# Reading the interface between a minibinder and dephospho-CoA kinase

The starting design is an 81-residue minibinder that lays two helices and a tail against dephospho-CoA kinase from Desulfitobacteriaceae. All structures and binding effects here are model predictions, so experiments might show something different.

Target sequence: MRVIGLTGGIGSGKSSVASWLKEHNISVLDADQTVHQLLAEDQTTISRVAQTFGDDILDSQGKIDRKGLGAKIFRNDEARKRLEGILHPLVRGKLFSDQMALAAAGVKVCVWDVPLLFEAGFNTAMDEVWVVWVSPQVQLERVMKRDSFTRAEAELRISAQWSLEDKTKLADVLIDNSGTWENTVDQLEELLVRIKDRVSL

Starting design: NKEDERELMRLNDKPHRIRVLISILEWIKAGGADPDERMEAIEELYRELKPVVKKKLKLYPKVLRRWRRRHGPDARQGLPQ

Binder helix 1 runs from target A120 and H88 to a hydrophobic patch around target L39, I73 and L83. Helix 2 passes target F74, R157 and W162, and the tail lies beside target T124 and D127.

Each step makes swaps in the binder and is compared with the parent sequence, the best design so far. Target residues are always labelled as such.

## The F74 patch, the tail and helix 1

Step 1 pairs A41I with Q81M, and computed binding stays about level. I41 keeps alanine's contact with target F74 and also reaches target R80. M81 settles against target G121, F122 and A125, which glutamine only grazes. The added contact brings no clear benefit, and neither swap is kept.

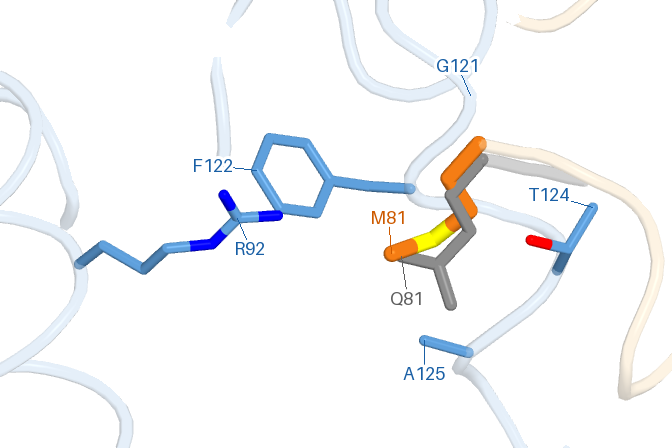
Q81M beside target G121, F122 and A125, with the old side chain gray, the new one orange and target residues blue. The close-ups each come from a single predicted structure, whose polar contacts are dashed; only those that persist from model to model count as bonds in the text.

Step 2, N12Y with W27Q, is predicted to bind worse. Y12 trades contact with target A120 for a hydrogen bond to target R92. W27 spans target H36, L39, A40, I64 and R66, whereas glutamine retains only H36 and bonds to the target D32 backbone. Lost ring packing could contribute, but neither swap is tested alone.

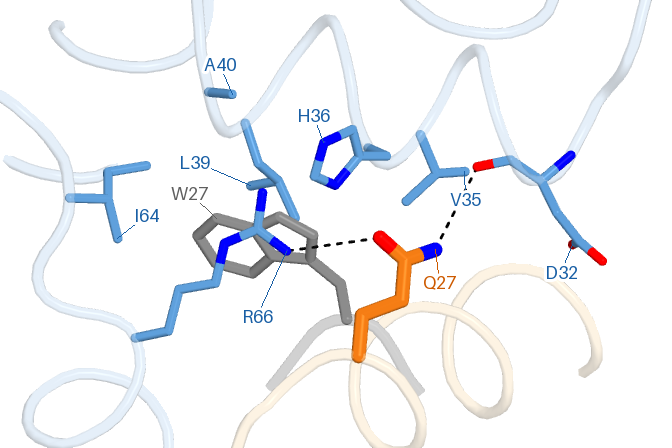
W27Q among target D32, H36, L39 and R66.

Step 3 combines H16M, W27Q and E37V, leaving predicted affinity about unchanged. M16 keeps histidine's neighbours without its hydrogen bond to the target A120 backbone, and V37 adds contact with target R75. Q27 again gives up broad packing, though it hydrogen-bonds to target R66. Losing W27 is thus tolerable in this combination, and the parent sequence stays.

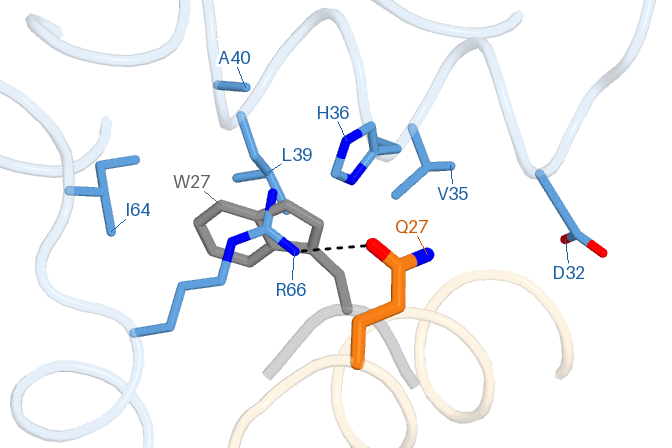
W27Q with target H36, A40, I64 and R66.

With H16F and R38A in step 4, computed binding goes up. F16 stays against target H88 and F122, gives up the bond to target A120, and reaches target V91, R92 and V114. A38 touches target F74 as arginine does. A nonpolar ring plausibly suits the valine-lined pocket better than histidine, although the gain belongs to the pair. Both swaps enter the parent sequence.

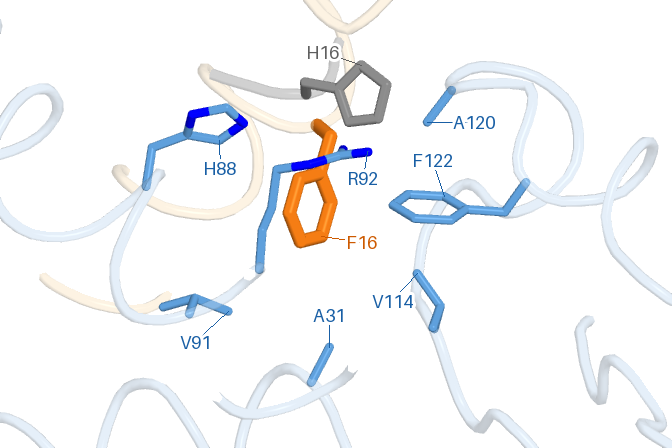
H16F among target H88, V91, R92, V114 and F122.

## Around target D127, D32 and E84

Step 5 brings Q77L and G78R, with little change in computed binding. Q77 hydrogen-bonds to target M126 and D127, while L77 rests on target T124. R78, replacing a glycine that makes little contact, takes over those polar partners. The exchange may simply break even, and the parent sequence is retained.

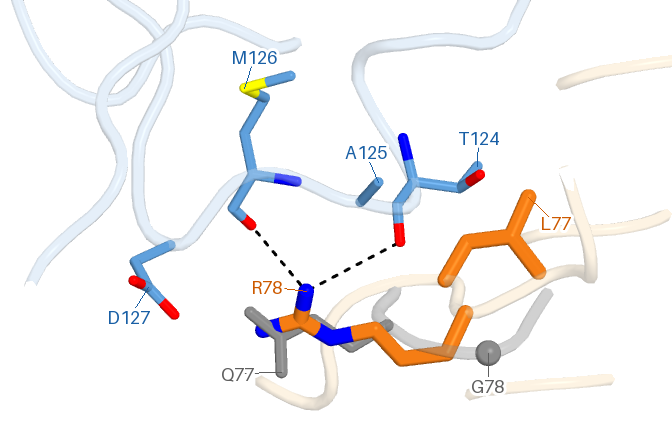
Q77L and G78R beside target T124, M126 and D127.

In step 6, R19E, A41V and R76A make predicted affinity decrease sharply. The variant cannot be placed reliably, so only the old contacts offer clues. R19 forms a salt bridge with target D32, R76 forms one with target D172, and A41 touches target F74. The swaps remove both positive charges, and E19 might repel the aspartate, but blame cannot be apportioned.

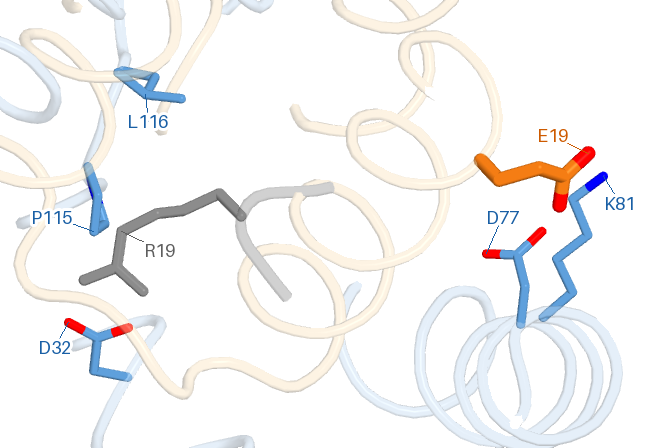
R19E laid onto the parent sequence's pose, with target D32, P115 and L116.

Step 7 makes R17Q, I28F and K56F, which together are expected to hurt. Q17 loses the salt bridge to target E84, and F56 loses a hydrogen bond to the target E119 backbone. F28 extends isoleucine's contacts to target R66 and L83. Lost polar pairing or crowding by the rings may outweigh the extra contact.

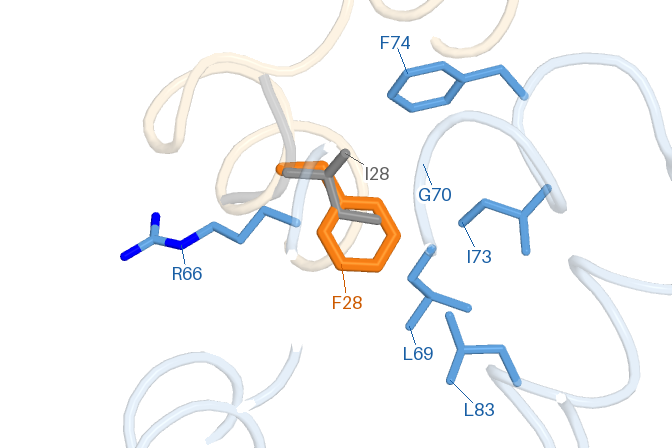
I28F among target R66, L69, I73, F74 and L83.

Step 8, R19L with E43Y, is predicted to bind far worse. No dependable bound arrangement emerges. In the parent sequence, R19 pairs with target D32 and E43 with target R157. Removing a salt bridge from each helix at once may be costly, or the new shapes may fit poorly.

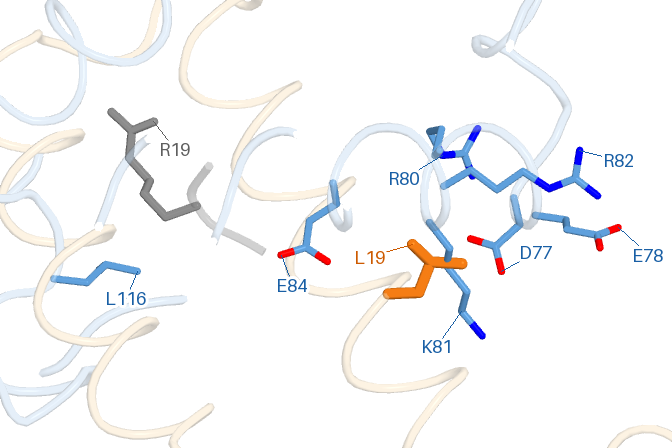
R19L laid onto the parent sequence's pose, with target K81, E84 and L116.

After R17N and M39D in step 9, predicted affinity hardly moves. N17 exchanges the salt bridge to target E84 for a hydrogen bond to target H88. D39 loses methionine's contact with target F74's distant neighbour across the site, target F149, and finds no steady partner. Neither old contact appears essential, and neither swap is kept.

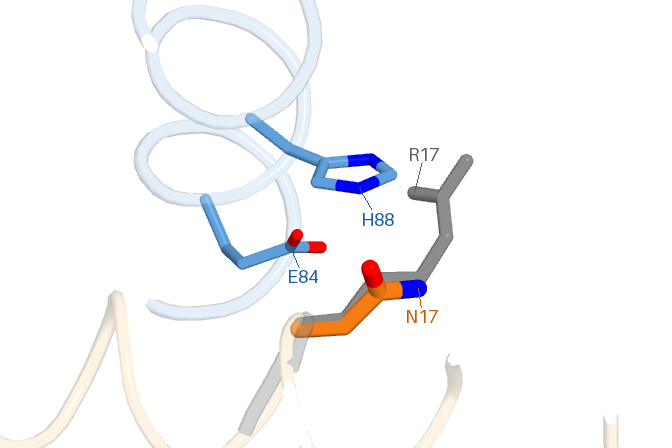
R17N beside target E84 and H88.

## The I73 patch and the L116 to A120 surface

Step 10 introduces L25K and E37L, and computed binding goes down steeply. The variant's placement is uncertain. In the parent sequence, L25 covers target I73 and F74, while E37 forms a salt bridge with target R75. Lysine would bring charge onto a greasy surface just as the nearby bridge disappears, which could explain the drop.

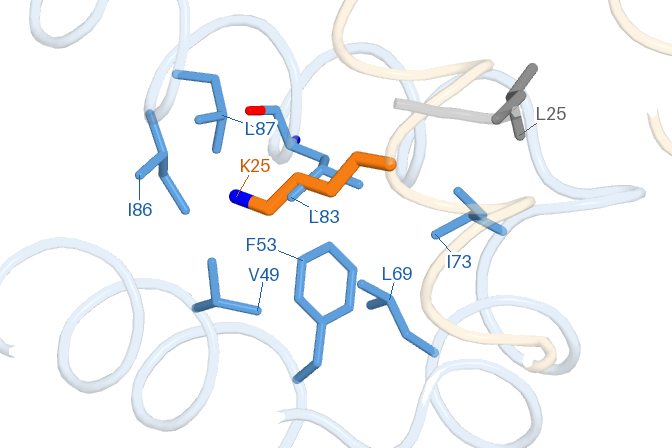
L25K laid onto the parent sequence's pose, with target L69, I73 and L83.

Step 11 combines P15I, Q77L and G78R, and predicted affinity increases. I15 keeps proline's contacts with target E119 and A120 and adds target L116. L77 again rests on target T124, while R78 bonds to the backbone of target T124 and M126. Because the tail pair alone is neutral in step 5, the comparison points to P15I. Isoleucine probably offers more nonpolar contact, and it restores the backbone NH that proline denies a helix. All three swaps join the parent sequence.

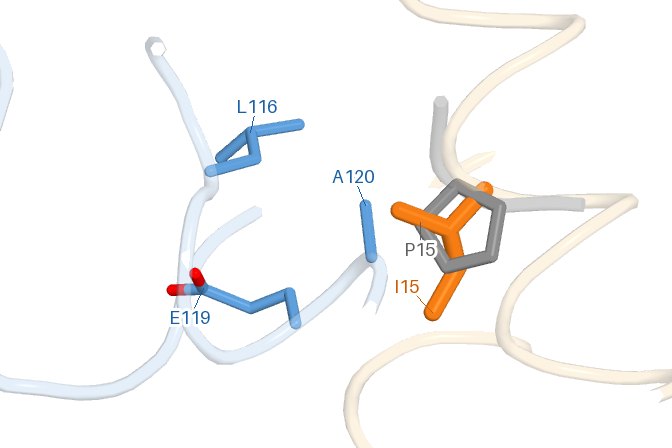
P15I against target L116, E119 and A120.

## The R157 helix and the L39 pocket

The swaps of step 12, N12L and E43W, are expected to hurt. L12 touches target A120 and G121 just as asparagine does. W43 lies against target E153 and L156, removing a like-charge pairing with the former but also the salt bridge to target R157. Together with step 8, this suggests that bulky aromatics suit this charged spot poorly, though neither step isolates the effect.

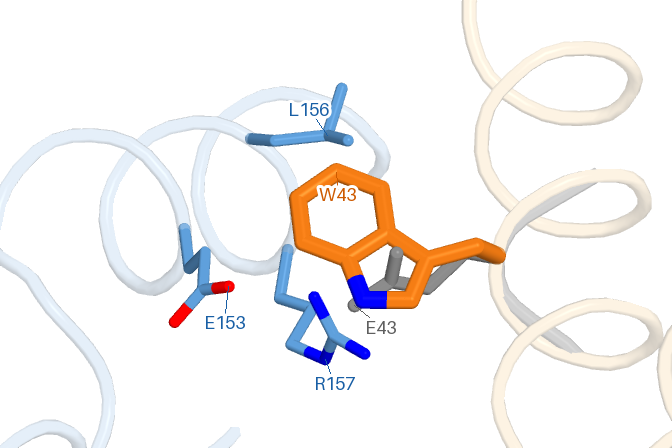
E43W beside target E153, L156 and R157.

Step 13 tries M39E and Y46L, and computed binding holds roughly steady. E39 leaves target F149 for a salt bridge with target R157. L46 preserves tyrosine's contacts with target L156, R157 and A160, so the ring seems dispensable here. The parent sequence is unchanged.

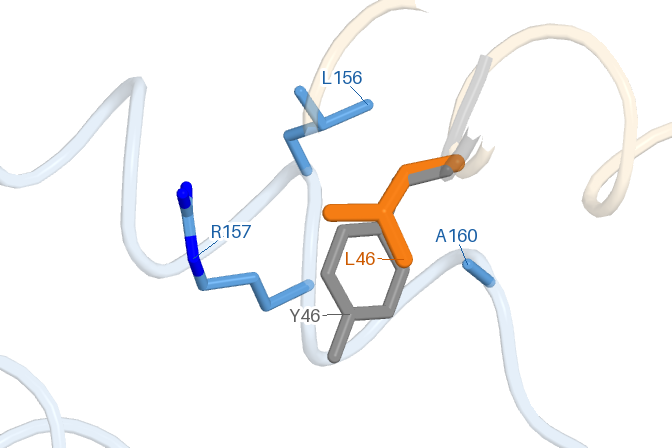
Y46L against target L156, R157 and A160.

With I15R and I24E in step 14, predicted affinity decreases greatly. R15 gains a salt bridge to target E119 but loses target L116 and A120. E24 sits where isoleucine does, among target L39, L83 and L87. Burying a carboxylate among leucines strips away its water without supplying a partner, a likely penalty alongside the packing lost at position 15.

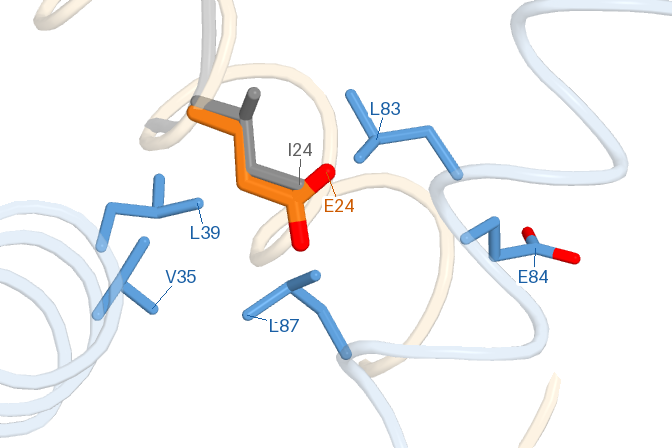
I24E among target V35, L39, L83 and L87.

## Around target P115, W162 and F74

Step 15, R19F with L21M, is predicted to bind about equally well and is not kept. F19 loses the salt bridge but lies against target A31, D32, P115 and L116. M21 keeps leucine's contacts with target R80 and E84. The large losses in steps 6 and 8 therefore do not show that position 19 needs a positive charge.

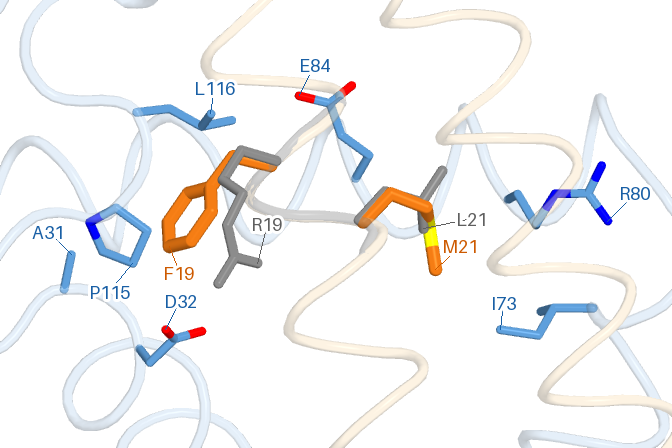
R19F and L21M with target D32, R80, E84, P115 and L116.

K56I and L57I, in step 16, make no clear difference to predicted affinity. I56 stays against target E119 and W162 without lysine's backbone hydrogen bonds, and I57 touches target W162 as leucine does. Those bonds look optional, which weakens them as an explanation for step 7. The parent sequence stands.

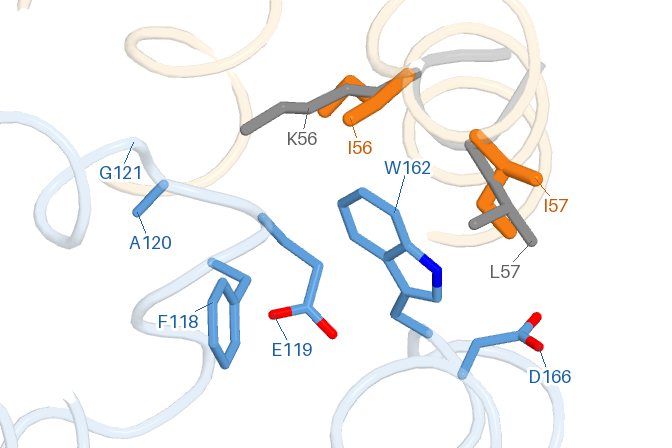
K56I and L57I near target F118, E119 and W162.

Step 17 pairs L25V with I42H, and computed binding is much the same. The shorter V25 keeps target F74 but loses target I73. H42 hydrogen-bonds to target R157, which isoleucine only brushes, while E43 loses its bridge to that arginine. Gains and losses may cancel, and neither swap is carried forward.

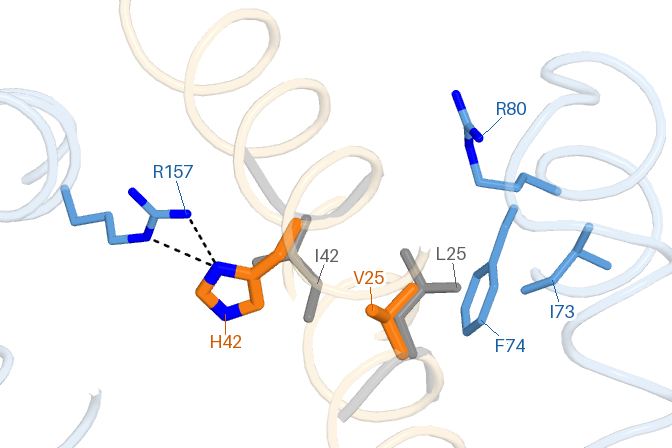
L25V and I42H with target I73, F74 and R157.

## The whole interface

The best design comes from step 11 and carries P15I, H16F, R38A, Q77L and G78R. It is predicted to bind far better than the start, with a confidently modelled interface.

Final design: NKEDERELMRLNDKIFRIRVLISILEWIKAGGADPDEAMEAIEELYRELKPVVKKKLKLYPKVLRRWRRRHGPDARLRLPQ

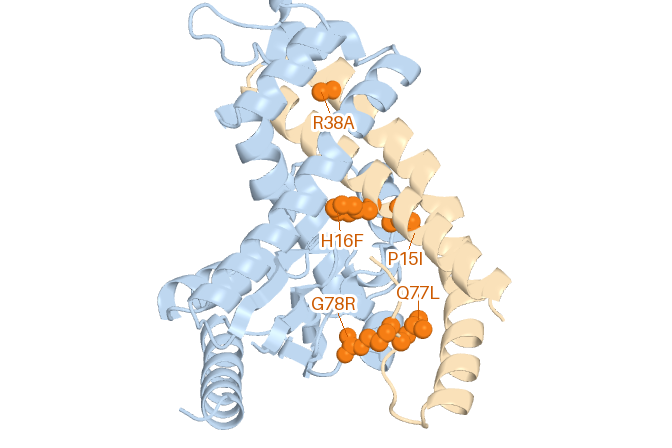
The final complex, with the target pale blue, the binder pale orange and side chains that differ from the start as orange spheres.

The predictions favor a nonpolar face on binder helix 1: isoleucine at 15 against target L116, phenylalanine at 16 near target V91 and F122 (tested only with A38), and aliphatic residues at 24, 25 and 28 over the target's leucines, I73 and F74. W27 covers a broad surface, though glutamine is tolerated in one combination.

Around that face, they favor keeping binder E37 near target R75, E43 near target R157 and R76 near target D172, although none is tested alone. Position 19 accepts arginine or phenylalanine, while 39, 46 and 57 tolerate the changes tried.

The combinations to avoid put charge at 15, 24 or 25, glutamate or leucine at 19, or large rings at 28, 43 or 56. Extra contacts alone do not reliably raise predicted affinity.